The target is ecotin from Vibrio: MKSKILFLLMLGAHFNAFSATNYQVNVVVTEPQSTFIFPTFEISSKGKSKTSFVDGCTYLGTLSEPSKNSIQLEATMSCNRDGATSRMEMPVFVLNSEGQSASYDLVENGIVVWKYSVEVKPSLKK

The starting design is a 63-residue minibinder: MTVDFFVEIEVIREGNDVYIRMRKLSDAAQERQQRAAALGLDEPEVFPDGRIRFYYKFRVTIN

The site spans two target strands. Binder strand 2 pairs with the backbone of target Thr85, Arg87 and Glu89, while binder strand 4 and the terminal residue pair with target Ser101, Ser103 and Asp105. Target Met88, Pro91, Tyr104 and Leu106 offer a largely hydrophobic surface. All structures and changes in binding below are computed, not measured.

## Round 1

The substitutions are p.Arg21Val and p.Arg59Thr. Binder Arg21 forms a salt bridge with target Glu89, and Arg59 pairs with target Asp105 and touches Val107. Binding drops sharply, per model, and the start remains the running best. No reliable pose emerges. Losing the salt bridge may contribute, but the two effects cannot be separated.

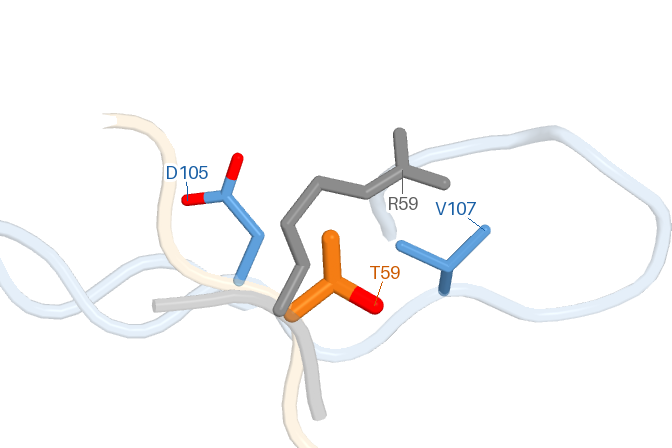
Substitution p.Arg59Thr is overlaid on the earlier pose, with the old side chain gray, the new one orange, and target Asp105 and Val107 blue. Throughout, dashed lines are the polar contacts of just the one model drawn; the text follows the consensus of the predictions, so the two can differ.

## Round 2

In strand 2, p.Met22Glu replaces a side chain resting against target Met88 and Pro91. Judged against the running best, the variant's predicted hold is looser. Its placement is uncertain, but a carboxylate probably suits this nonpolar patch poorly.

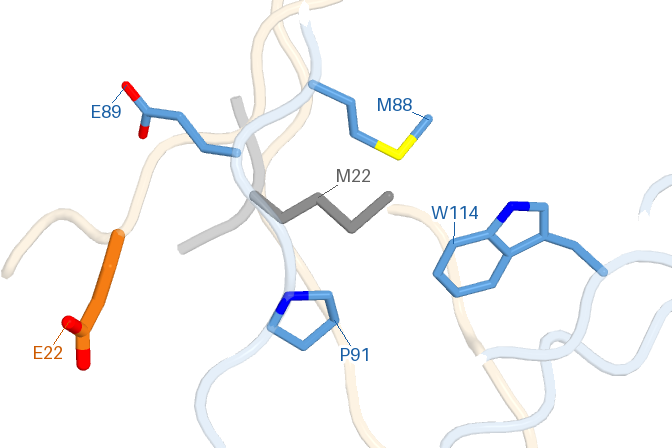
Substitution p.Met22Glu is overlaid on the earlier pose near target Met88, Glu89, Pro91 and Trp114.

## Round 3

At the end of strand 4, p.Ile62Leu alters a residue touching target Gln100. With it, the binder appears to bind less tightly in the model. There is no dependable pose to explain why moving the side-chain branch matters.

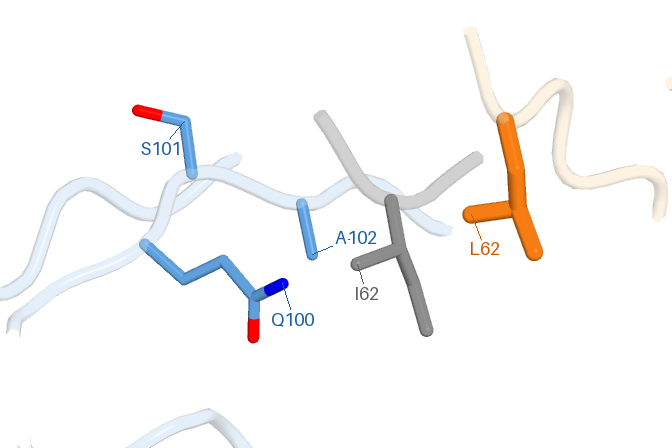
Substitution p.Ile62Leu is overlaid on the earlier pose near target Gln100, Ser101 and Ala102.

## Round 4

This round pairs p.Phe5Trp in strand 1 with p.Phe58Leu in strand 4. Both phenylalanines touch target Tyr104, and Phe58 also reaches target Leu106 and Trp114. Binding holds steady, per model, and neither is kept. Trp5 finds no lasting contact, while Leu58 retains target Tyr104 and Leu106. Binder Arg21 loses its packing against target Glu89, but binder Met22 gains target Leu106 and Trp114, perhaps compensating.

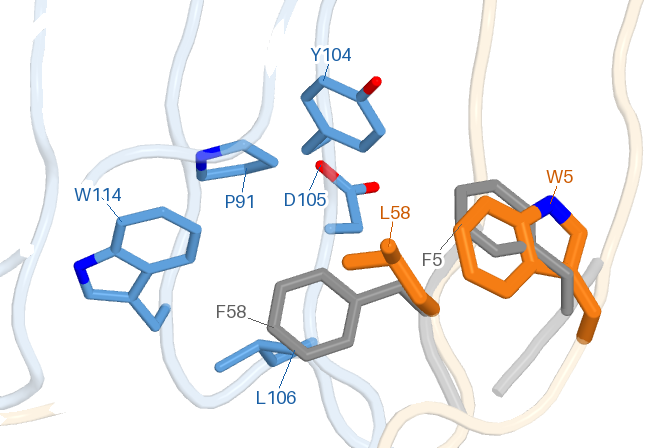
Substitutions p.Phe58Leu and p.Phe5Trp appear with target Tyr104, Leu106 and Trp114.

## Round 5

Next come p.Ile20Ala and p.Arg21Lys. Binder Ile20 pairs with target Arg87 and Glu89 and leans on Met88, while Arg21 bridges to target Glu89. The predicted hold is looser than the running best's, and the pose is unresolved. Since lysine preserves the charge, lost packing at position 20 is a plausible cause, though not an isolated one.

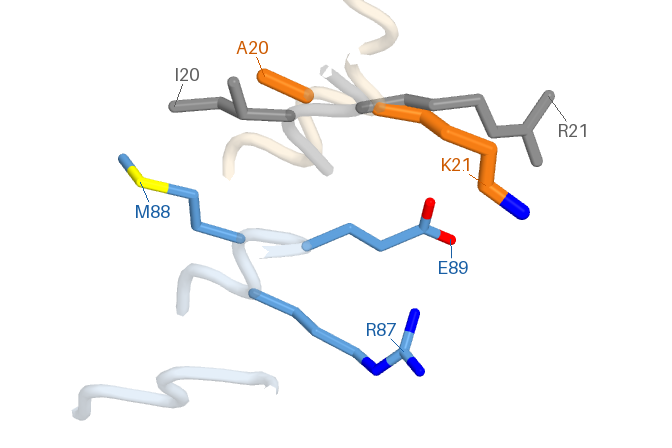
Substitutions p.Ile20Ala and p.Arg21Lys are overlaid on the earlier pose near target Arg87, Met88 and Glu89.

## Round 6

Strand 4 receives p.Tyr56Lys and p.Phe58Ile. Binder Tyr56 touches target Leu106 and hydrogen-bonds to Glu108, while Phe58 contacts target Tyr104, Leu106 and Trp114. With both, the binder is predicted to bind more tightly and becomes the running best.

Lys56 still lies against target Leu106 and forms a salt bridge with Glu108. Ile58 touches target Tyr104 and Asp105. Binder Met22 picks up target Trp114, and binder Arg59 leaves target Val107. Lysine's nonpolar stem and charged tip seem well matched here, but either substitution could supply the gain.

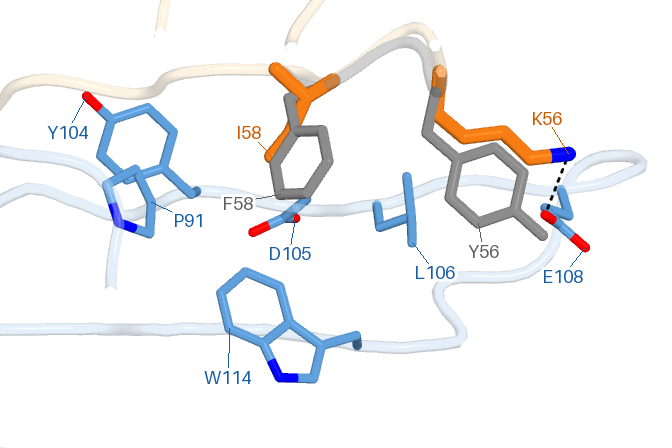
Substitutions p.Phe58Ile and p.Tyr56Lys appear with target Tyr104, Asp105, Leu106 and Glu108.

## Round 7

In strand 2, p.Val18Gln changes a residue that pairs with target Thr85 and Arg87 and touches Ser86. Binding is about level, per model, so valine stays. Gln18 keeps the backbone bonds but loses the packing, and binder Asp17 loses its hydrogen bond to target Thr85. Backbone pairing is probably this position's main contribution.

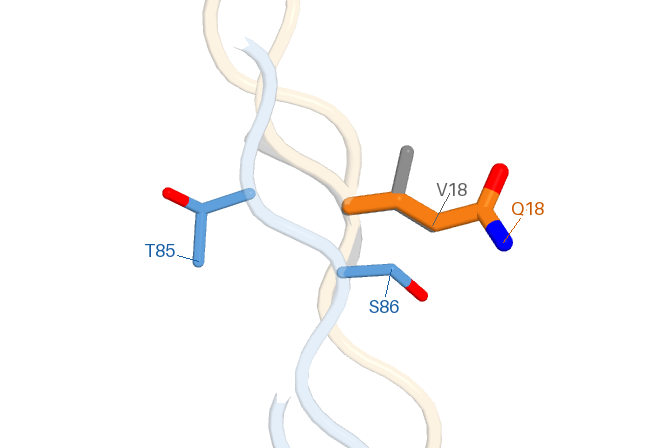
Substitution p.Val18Gln appears with target Thr85 and Ser86.

## Round 8

The loop substitution p.Lys24Tyr replaces a residue that only grazes target Tyr104. Against the running best, the computed hold is looser. Yet Tyr24 hydrogen-bonds to the backbone of target Val92 and both bonds to and packs against Tyr104, while binder Lys57 gains backbone pairing with target Val107. These added contacts do not explain the decline.

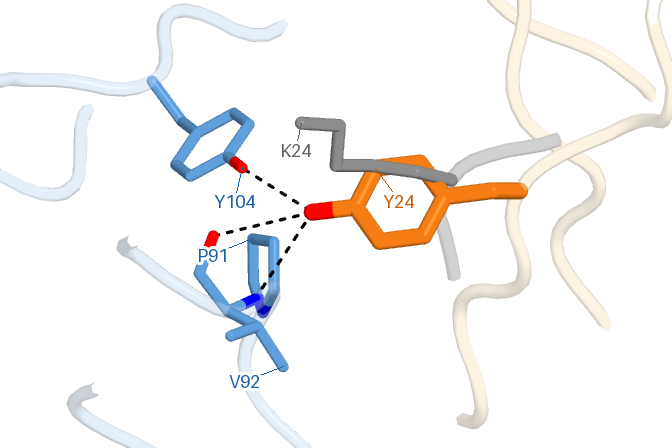
Substitution p.Lys24Tyr appears with target Pro91, Val92 and Tyr104.

## Round 9

This round combines p.Met22Leu and p.Thr61Tyr. Binder Met22 touches target Met88, Pro91 and Trp114 and pairs with Glu89, while Thr61 pairs with target Ser103. With both, the binder appears to bind far less tightly in the model. It cannot be placed reliably, and this variant alone does not show which substitution is responsible.

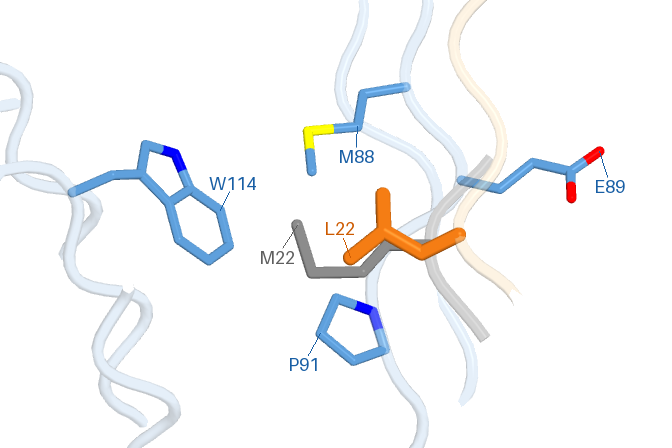
Substitution p.Met22Leu appears with target Met88, Glu89, Pro91 and Trp114.

## Round 10

In strand 4, p.Arg59Asn changes a residue now contacting only the backbone of target Asp105. Binding holds steady, per model, and arginine stays. Asn59 makes the same bond, suggesting that the long, charged side chain is dispensable.

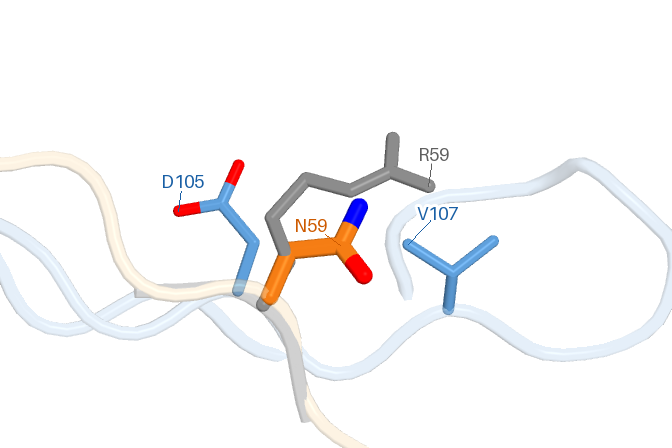
Substitution p.Arg59Asn appears with target Asp105 and Val107.

## Round 11

Here p.Thr61Tyr comes alone, at the position paired with target Ser103. The predicted hold is far looser than the running best's, with no trustworthy pose. The bulky ring may disturb strand pairing. This substitution could account for round 9 by itself, leaving the effect of p.Met22Leu unknown.

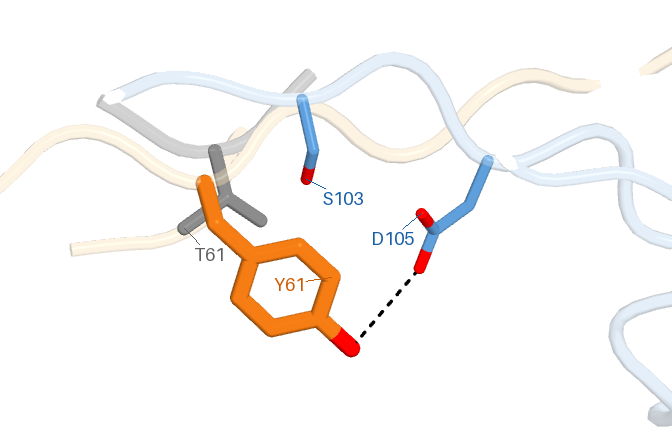
Substitution p.Thr61Tyr appears with target Ser103 and Asp105.

## Round 12

In strand 4, p.Val60Leu lengthens a side chain resting on target Tyr104. With it, the binder is predicted to bind more tightly and becomes the running best. Leu60 keeps that contact and reaches target Phe93, although binder Asp17 loses its bond to target Thr85. The extra carbon probably fills the space beside the two rings more fully.

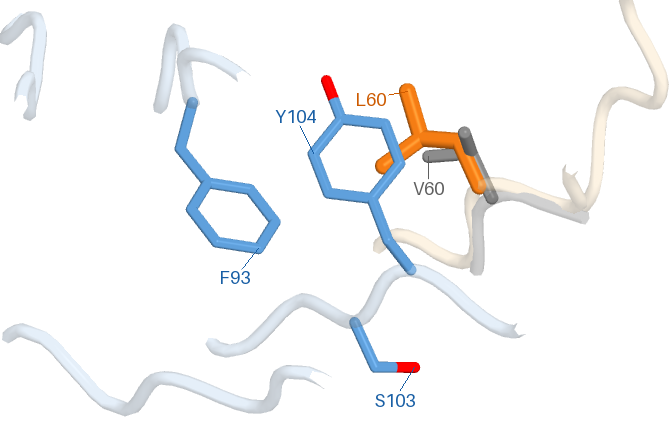
Substitution p.Val60Leu appears with target Phe93, Ser103 and Tyr104.

## Round 13

The substitutions are p.Lys56His and p.Arg59His. Binder Lys56 touches target Leu106 and bridges to Glu108, while Arg59 pairs with target Asp105. Binding is about unchanged, per model, and neither is kept. His56 touches both of lysine's partners and hydrogen-bonds to target Glu108. His59 keeps the pairing and packs against target Asp105 and Val107, and binder Ile58 gains target Leu106. These contacts may offset the lost salt bridge.

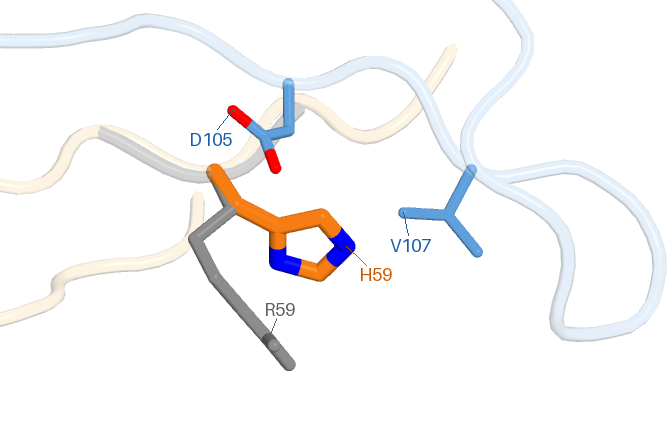
Substitution p.Arg59His appears with target Asp105 and Val107.

## Round 14

This round joins p.Ile58Leu with p.Leu60Val. Both old residues touch target Tyr104, and Leu60 also meets target Phe93. Judged against the running best, the modelled hold is looser. Leu58 adds target Leu106, but Val60 no longer reaches target Phe93. That loss is the likelier cause, given round 12.

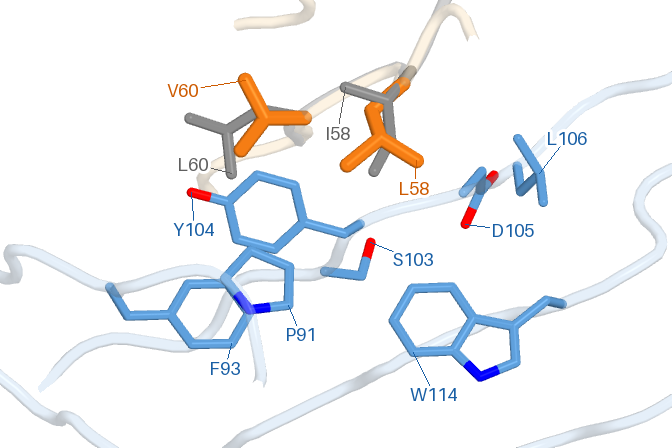
Substitutions p.Ile58Leu and p.Leu60Val appear with target Phe93, Tyr104 and Leu106.

## Round 15

Next are p.Ile20Arg and p.Thr61Leu. Binder Ile20 pairs with target Arg87 and Glu89 and touches Met88, while Thr61 pairs with target Ser103. With both, the binder is expected to bind about as tightly, and neither is kept. All these contacts persist, and Leu61 adds packing against target Asp105. Arginine's aliphatic stem probably stands in for isoleucine.

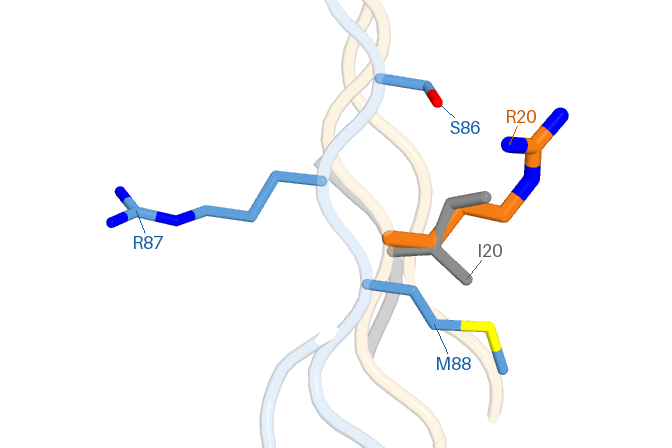
Substitution p.Ile20Arg appears with target Ser86, Arg87 and Met88.

## Round 16

This round pairs p.Tyr19Glu with p.Ile58Leu. Binder Tyr19, in strand 2, lies against target Arg87, and Ile58 against target Tyr104. Binding rises, per model, and both are carried forward.

Glu19 forms a salt bridge with target Arg87, despite the like charge of target Glu89 nearby. Leu58 contacts target Pro91, Tyr104 and Leu106, and binder Asp17 regains its bond to target Thr85. Charge pairing and broader packing may both help, but neither substitution is tested alone.

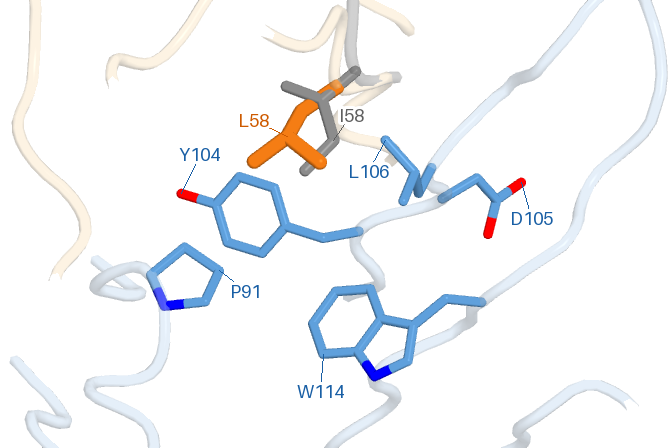
Substitution p.Ile58Leu appears with target Pro91, Tyr104 and Leu106.

## Overall best

The best design comes from round 16: MTVDFFVEIEVIREGNDVEIRMRKLSDAAQERQQRAAALGLDEPEVFPDGRIRFYKKLRLTIN

It differs from the start by p.Tyr19Glu, p.Tyr56Lys, p.Phe58Leu and p.Val60Leu. Its predicted binding is far better than the start's, and its interface is modelled with confidence.

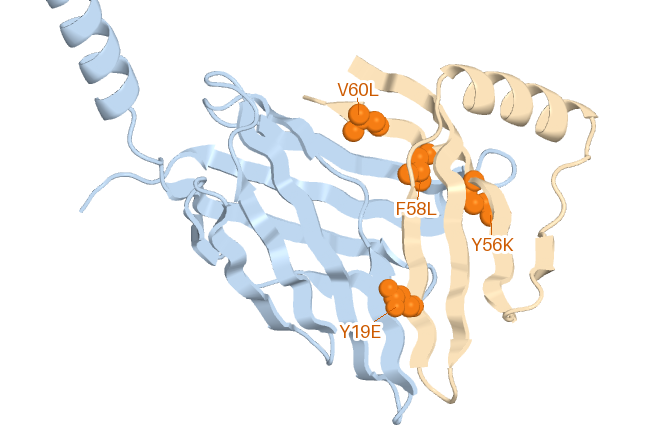
The final complex shows the target in pale blue and the binder in pale orange, with side chains that differ from the start as orange spheres.

## What this target wants

The predictions favor two binder strands paired with the target's backbone, through positions 18 and 20 on one side and 59, 61 and 63 on the other. Positions 18 and 59 tolerate some side-chain change.

They also favor hydrophobic packing. The clearest case is binder Leu60, reaching target Phe93 and Tyr104. An aliphatic residue at 58 suits target Tyr104 and its neighbors, methionine at 22 suits target Pro91, and position 20 seems to need enough nonpolar length to meet target Met88. Complementary charges also appear useful, with binder Glu19 facing target Arg87 and binder Lys56 facing target Glu108, although each arrives with another substitution.

The predictions argue most strongly against tyrosine at binder position 61, and also against glutamate at 22, tyrosine at 24, leucine at 62 and shortening position 60 to valine.